# A nanobody against bacterial 2-iminobutanoate/2-iminopropanoate deaminase

A histidine on a helix of bacterial 2-iminobutanoate/2-iminopropanoate deaminase is the landmark of this site, offering a ring that can both pack and hydrogen-bond. On one side lies a proline-containing loop, and on the other a helix bearing arginine and glutamates. All structures and outcomes here are inferred by computation rather than measured.

Target sequence: MTSPQRVTHDPDWYEPYRISLAIKANGLIFVSGQAGIDERGRTVAPDFETQAHRAFQNVRTVLGGSLADVVKVTIMVTDMSHLDRIVELRSEYFAPPYPADTLVQVAGLAQPDWLIEIDAIAVDPHFGGASV

Starting nanobody: QVQLQESGGGLVQAGGSLRLSCAASGSTDGIVAMGWYRQAPGKQREFVAISVDDYTSYAGSVKGRFTISRDNAKNTVYLQMNSLEPEDTAVYYCNVVIGQDSYWGQGTQVTVSA

Backbone model:
Amino acid sequence: MTSPQRVTHDPDWYEPYRISLAIKANGLIFVSGQAGIDERGRTVAPDFETQAHRAFQNVRTVLGGSLADVVKVTIMVTDMSHLDRIVELRSEYFAPPYPADTLVQVAGLAQPDWLIEIDAIAVDPHFGGASV
Amino acid sequence: QVQLQESGGGLVQAGGSLRLSCAASGSTDGIVAMGWYRQAPGKQREFVAISVDDYTSYAGSVKGRFTISRDNAKNTVYLQMNSLEPEDTAVYYCNVVIGQDSYWGQGTQVTVSA
């Protein structure tokens, strides 16, 4: 119970990279940074819109299909010209009150064709076994 | 090799409607996304709408007024533009993503007069 628990998914696109998709610990879920990648770890498309949508969807998938319990996100982009779209995308995937957020432009991500990566922290709605 | 044929642009009065279409032909196996962008004079190209198999998304400035749809049998994407405003005046570009490649139409002019 007190040990960290790995969140699993089949297929697990981060297992080959020695990363857990997420870790549950002490009532929180720490989601590894998600890029616009498919279940094989391949970049889904070259454009920002398709990668951004997939990155948000990957966070949602890792959390079991809902973003409602997300309390913090970090959004990393390679080009801040997408700022206005990122603001709009937050309203597509989250609802008020919006998660706390850090948005940063980076020189590059783990793969050269990645345009966006999103990590998240969520409250575990099932912590303490209250769900029956 | 992919060819994109855009149509449906033109001149319209404010409050009017237009429907854009864009047909993709050639090596079109593996279409990931089809969408629309626009560029007004002196501005950068901006996102308008995108359609992927399991979702659509819109720029905030057009949400509720524009509707994107696809005919997958014809590899064609449409943009129904209602309640047009002078601020919608731009060249509209079709974008088709196939695998790891992005293809752009030549652009079609939409002009909304007061």
């Amino acid at each position: 119970m007190t040990s960290p628990q790995r969140v699993t998914h089949d297929p697990d696109w981060y297992e080959p990279y020695r990363i857990s998709l997420a870790i549950k610990a002490n009532g929180l879920i720490f989601v590894s940074g998600q890029a616009g990648i498919d279940e094989r770890g391949r970049t889904v498309a070259p454009d920002f819109e398709t990668q951004a949508h997939r990155a948000f969807q990957n966070v949602r998938t890792v959390l079991g299909g809902s973003l409602a319990d997300v309390v913090k996100v970090t959004i990393m982009v390679t080009d801040m010209s997408h700022l206005d779209r990122i603001v709009e995308l937050r309203s597509e995937y989250f609802a008020p009150p919006y998660p706390a957020d850090t948005l940063v432009q980076v020189a590059g991500l783990a793969q050269p064709d990645w345009l966006i990566e999103i990590d998240a922290i969520a409250v575990d709605p099932h912590f303490g076994g209250a769900s029956v | 090799q992919v060819q994109l044929q855009e149509s449906g642009g033109g001149l319209v009065q404010a409050g009017g409607s237009l429907r854009l279409s864009c047909a993709a032909s050639g090596s079109t196996d593996g279409i990931v996304a089809m969408g629309w962008y626009r560029q007004a004079p002196g501005k950068q190209r901006e996102f308008v709408a995108i359609s992927v198999d399991d979702y659509t998304s819109y720029a905030g400035s057009v949400k509720g007024r524009f509707t994107i749809s696809r005919d997958n049998a014809k590899n064609t994407v449409y943009l129904q533009m209602n309640s047009l405003e002078p601020e919608d005046t731009a060249v509209y570009y079709c974008n088709v993503v196939i695998g790891q490649d992005s293809y752009w139409g030549q652009g079609t002019q939409v002009t909304v007069s007061a």

Numbering runs sequentially along each chain, without an antibody scheme.

At the start, the binder's CDR2 lies across the helices. Its Tyr55 rests against target His53 and Gln57, its Ser57 hydrogen-bonds to target His53, Arg85 and Glu92, and its Tyr58 makes a backbone hydrogen bond to Arg85. In the framework, binder Phe47 meets target Glu49 and Arg85, while Gly60 makes a backbone hydrogen bond to target Glu88. CDR3 covers the target loop from Thr43 to Pro46.

## A59Y

With A59Y, predicted affinity falls sharply from the starting design. Binder Ala59, in CDR2, only grazes target Arg85 and Glu88, and the tyrosine candidate has no reliable pose. Both neighbours of position 59 make backbone hydrogen bonds to the target, so a large ring may not fit this close approach.

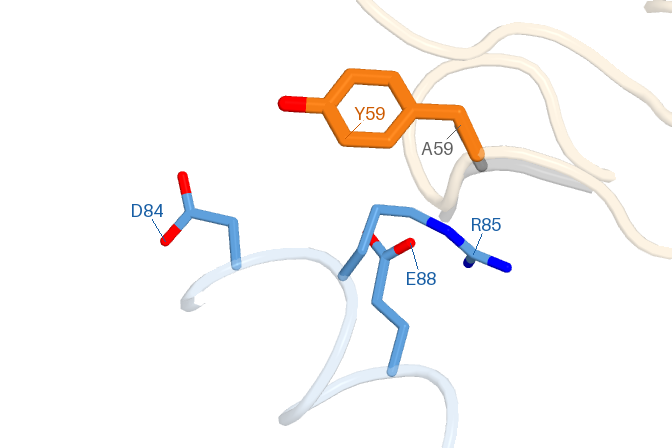
A59Y near target Asp84, Arg85 and Glu88, with the old side chain gray, the new one orange and target residues blue. Only one of the repeated predictions is pictured each time, with dashes for its possible hydrogen bonds; only those that persist from model to model count as bonds in the text.

## V32P, I50Q and Y58D

The candidate carrying V32P, I50Q and Y58D is predicted to be a much poorer binder. Binder Val32 in CDR1 lightly touches target Val44, Ala45 and Thr50, Ile50 in CDR2 skims target Asp47, Glu49 and Thr50, and Tyr58 holds the backbone bond to Arg85. No convincing complex forms after the changes. Proline could distort CDR1, or aspartate could sit badly near an acidic surface, but the effects cannot be separated.

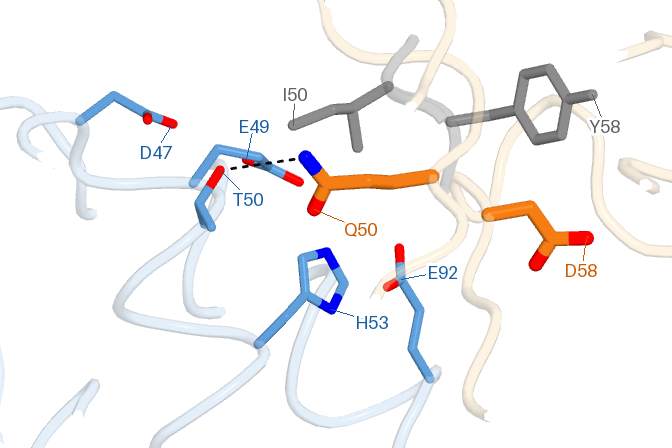
I50Q and Y58D with target Asp47, Glu49, Thr50, His53 and Glu92.

## V97L

Computed against the starting design, V97L is strongly negative for binding. Binder Val97 in CDR3 nestles against target Ala45 and Pro46, whereas leucine leaves the docking uncertain. Both are hydrophobic, which suggests that shape matters here: leucine branches farther from the backbone and may crowd the loop.

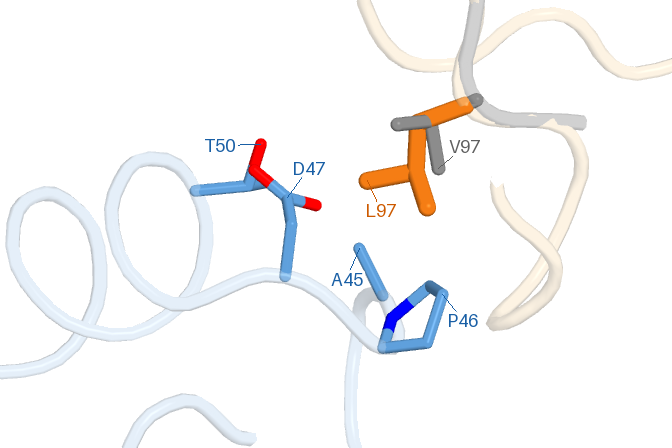
V97L laid onto the earlier design's pose, with target Ala45, Pro46, Asp47 and Thr50.

## S102Q

Introduce S102Q and predicted binding improves. Binder Ser102 in CDR3 hardly reaches target Pro46, while glutamine lies against both Pro46 and Asp47. The longer side chain probably closes a gap while staying polar enough for an acidic neighbour. S102Q is carried forward.

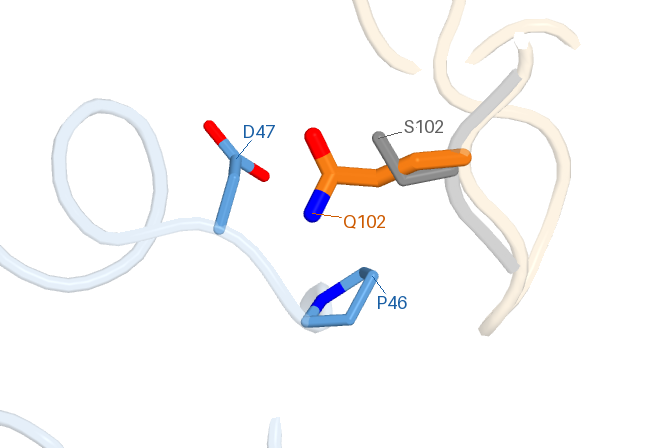
S102Q beside target Pro46 and Asp47.

## Q100M

With Q100M, predicted affinity rises over the best design so far. Binder Gln100 in CDR3 hydrogen-bonds to the backbone of target Thr43. Methionine gives up that bond and spreads across Thr43, Ala45 and Pro46. A flexible nonpolar chain appears to gain more from covering this patch than the amide gains from bonding to it. Q100M joins S102Q.

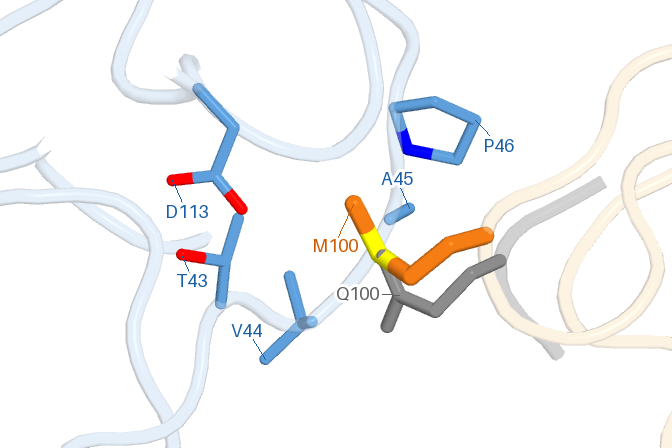
Q100M with target Thr43, Val44, Ala45, Pro46 and Asp113.

## A33S

The A33S candidate is predicted to be a severely impaired binder. Binder Ala33 in CDR1 just brushes target Thr50, and with serine no dependable pose emerges. The contacts do not explain so large an effect from one added hydroxyl. Alanine stays for the next candidate.

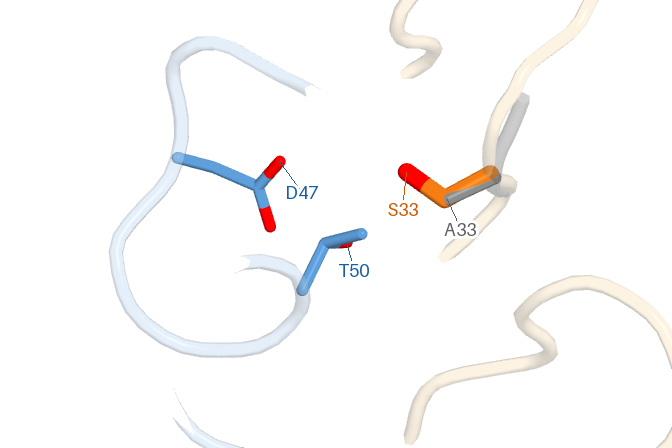
A33S laid onto the earlier design's pose, near target Asp47 and Thr50.

## I50L, Y55M and S57T

Computed against the best design so far, I50L, Y55M and S57T together are far worse for binding. In CDR2, binder Leu50 settles against target Glu49, where isoleucine made only light contact, and Met55 touches target His53 as tyrosine did. Binder Thr57 still contacts His53 and bonds to Glu92, but loses serine's hydrogen bonds to His53 and Arg85. That thinner network is a plausible cause, though no mutation is isolated.

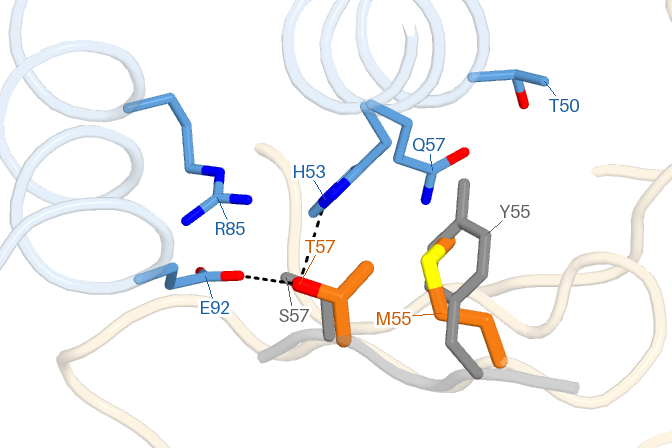
S57T and Y55M with target Thr50, His53, Gln57, Arg85 and Glu92.

## A33R, Y55N and V97D

Introduce A33R, Y55N and V97D, and predicted binding declines steeply. Before the changes, binder Ala33 skims target Thr50, Tyr55 leans on target His53 and Val97 on target Pro46. Afterwards the nanobody has no trustworthy placement. Arginine adds bulk, asparagine removes an aromatic surface and aspartate brings negative charge near target Asp47, and any of these could contribute.

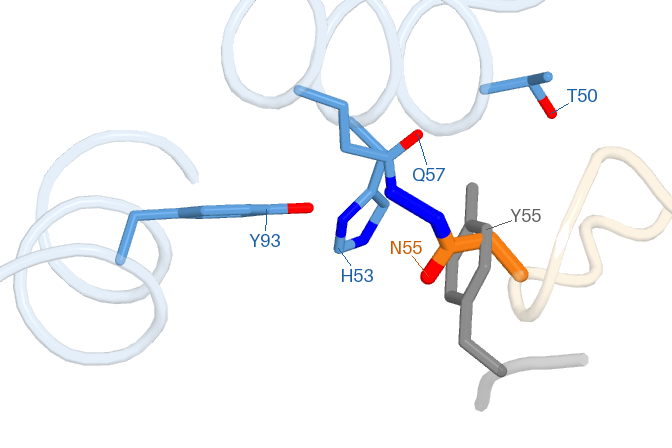
Y55N with target Thr50, His53, Gln57 and Tyr93.

## A33S, T56L and V97N

With A33S, T56L and V97N, predicted affinity improves over the best design so far. Binder Ser33 now sits against target Thr50 and hydrogen-bonds to it. Binder Asn97 covers target Ala45 as well as Pro46 and adds a hydrogen bond to Asp47, a natural partner for a neutral amide. Position 56 in CDR2 makes no lasting target contact as either threonine or leucine.

Elsewhere, binder Val52 gains contact with target Thr50 and His53, and Tyr55 bonds to target Glu92, while Gln102 loses its contact with Asp47. Since A33S alone fares badly, serine's effect seems to depend on its companions, perhaps through a small shift in seating. The credit belongs to the set, and all three mutations are carried forward.

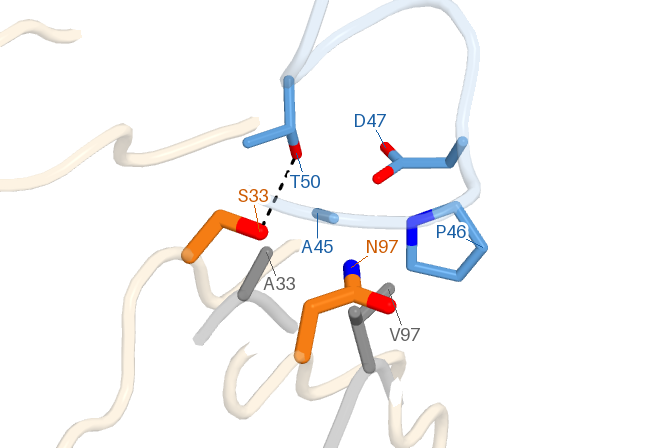
V97N and A33S with target Ala45, Pro46, Asp47 and Thr50.

## V52M

The V52M candidate is predicted to be a roughly equivalent binder. At position 52 in CDR2, methionine lies against target Thr50 and His53 just as valine does. Binder Ile50 gains packing with target Glu49 and Thr50, and Tyr55 with Glu92, but binder Ser57 loses its packing against His53. These shifts may cancel out, and valine is retained.

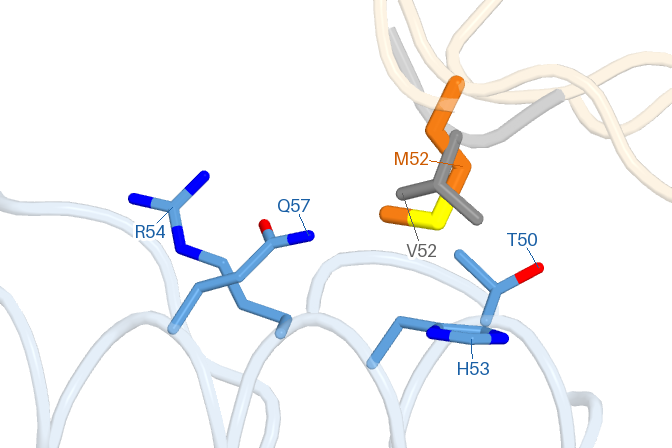
V52M with target Thr50, His53, Arg54 and Gln57.

## V52N, D53S and N97D

Computed against the best design so far, V52N, D53S and N97D are strongly unfavorable, and no clear pose results. V52N makes the contact with target Thr50 and His53 polar. D53S removes a CDR2 charge that lies at the edge of target Arg54. N97D replaces the amide bonded to target Asp47 with a carboxylate that would be expected to repel it. Both candidates containing binder Asp97 fare badly, but each has other mutations too.

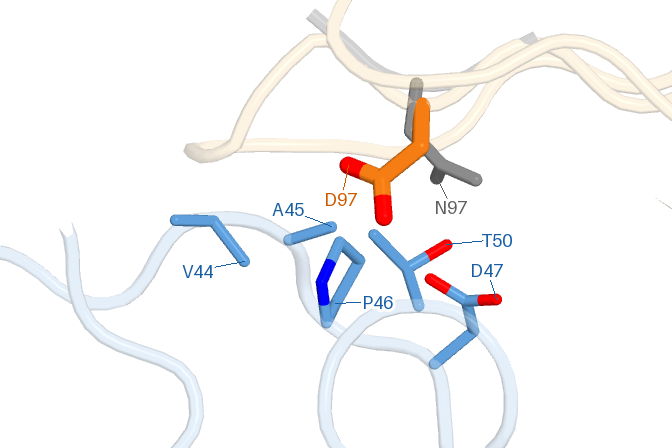
N97D laid onto the earlier design's pose, with target Val44, Ala45, Pro46, Asp47 and Thr50.

## S33K

Introduce S33K and predicted binding drops dramatically. Binder Ser33 fits against target Thr50 and bonds to it, while the lysine candidate cannot be placed with confidence. Along with the earlier arginine candidate, this suggests too little room for a long, charged side chain, even with target Asp47 nearby.

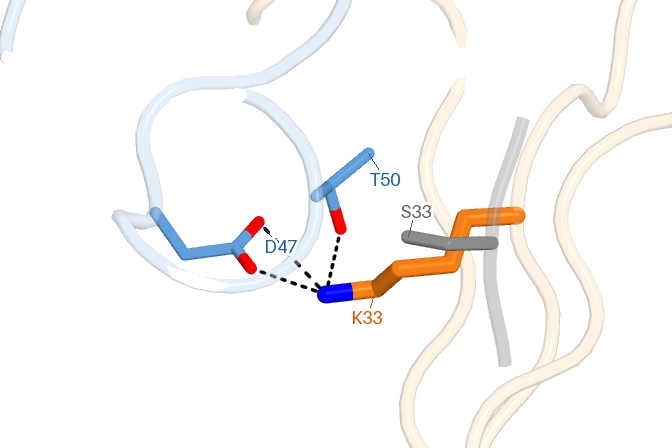
S33K near target Asp47 and Thr50.

## S57D

With S57D, predicted affinity is greatly diminished. Binder Ser57 bonds to target His53, Arg85 and Glu92, but aspartate keeps no stable target contact, and the backbone bond from binder Tyr58 to Arg85 goes too. A hydroxyl can both donate and accept hydrogen bonds, which suits these mixed partners. A carboxylate only accepts, and probably clashes with the charge of Glu92.

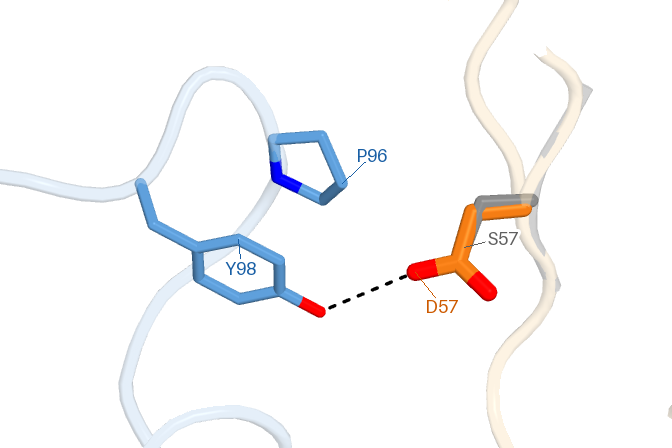
S57D with target Pro96 and Tyr98, the earlier binder laid onto the new pose.

## I50L, V52H and G99Y

The candidate with I50L, V52H and G99Y is predicted to be a far weaker binder, with no well-defined pose. Originally, binder Ile50 skims target Asp47, Glu49, Thr50 and His53, Val52 rests on Thr50 and His53, and Gly99 in CDR3 grazes target Val44, Ala45 and Pro46. The new rings may crowd these surfaces, and losing glycine may reshape CDR3, but the cause remains open.

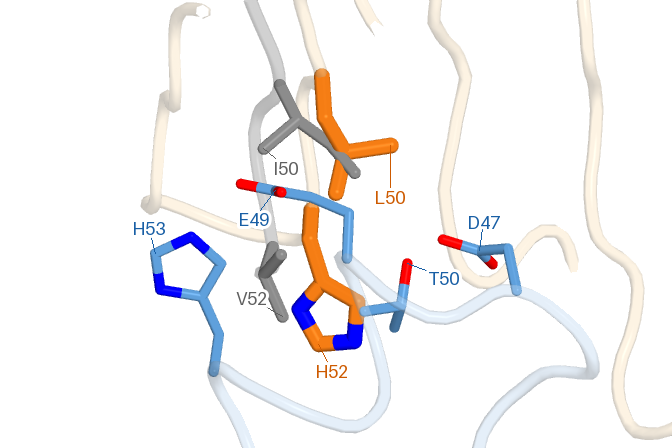
I50L and V52H with target Asp47, Glu49, Thr50 and His53.

## S33T, V52L and S57G

Computed against the best design so far, S33T, V52L and S57G are heavily negative for binding. Binder Thr33 preserves serine's contacts with target Thr50. Leu52 keeps target His53 but loses Thr50, while binder Ile50 gains contact with Glu49. Binder Gly57 only brushes Glu92, so serine's hydrogen bonds vanish, and Tyr58 again loses its bond to Arg85. Position 57 is the likeliest cause, given the similar losses with S57D alone.

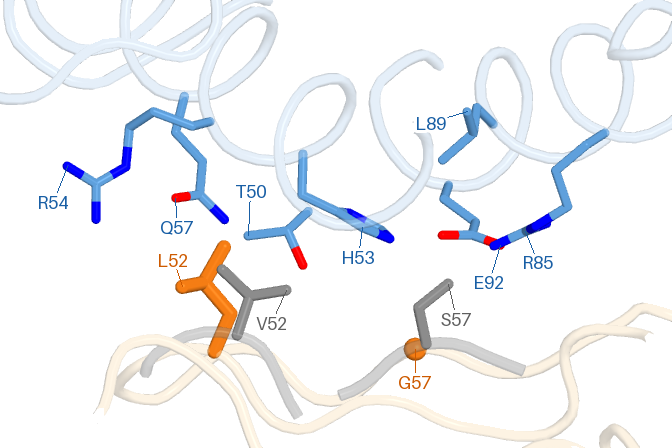
S57G and V52L with target Thr50, His53, Arg54, Gln57, Arg85, Leu89 and Glu92.

## N97I

Introduce N97I and predicted binding declines. Binder Ile97 touches target Pro46 and Asp47 but lacks asparagine's hydrogen bond to Asp47 and its contact with Ala45. Packing is also lost between binder Ser33 and target Thr50, Val52 and His53, and Met100 and Asp113. The amide may help seat the whole interface, and asparagine stays.

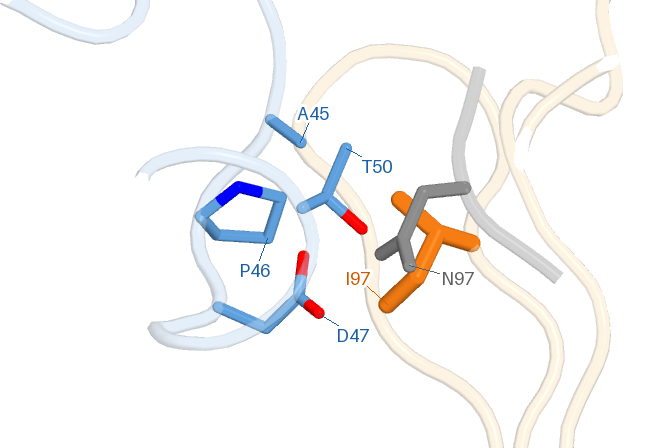
N97I with target Ala45, Pro46, Asp47 and Thr50.

## The final design

The best design overall carries A33S, T56L, V97N, Q100M and S102Q. It has a confidently modelled interface and is predicted to bind far better than the start.

Final nanobody: QVQLQESGGGLVQAGGSLRLSCAASGSTDGIVSMGWYRQAPGKQREFVAISVDDYLSYAGSVKGRFTISRDNAKNTVYLQMNSLEPEDTAVYYCNVNIGMDQYWGQGTQVTVSA

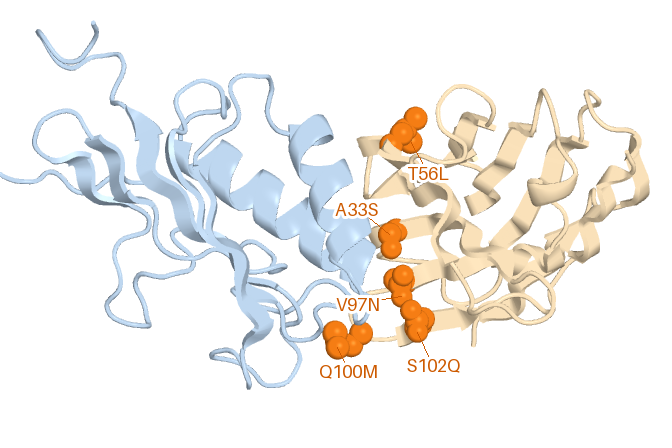
The final complex, with the target pale blue, the binder pale orange and side chains that differ from the start as orange spheres.

## What this target wants

On the helices, the predictions favor serine at binder position 57, linking target His53, Arg85 and Glu92. Every candidate that replaces it does much worse. Around it, the favored design keeps Tyr55 against target His53, Tyr93 and Glu92, Phe47 against Glu49 and Arg85, and the backbone bonds of Tyr58 and Gly60. Binder position 52 accepts nonpolar valine or methionine.

On the target loop, the predictions favor flexible, nonpolar methionine at binder position 100 and the reach of glutamine at 102. They also favor asparagine at 97, bonded to target Asp47, together with a small serine at 33, bonded to target Thr50. That pairing comes with Leu56, and Ser33 without those two mutations is unfavorable.

The predictions argue against tyrosine at binder position 59, long basic side chains at 33, leucine or isoleucine at 97, and aspartate at 57 and probably at 97, where it would face the target's own acidic residues.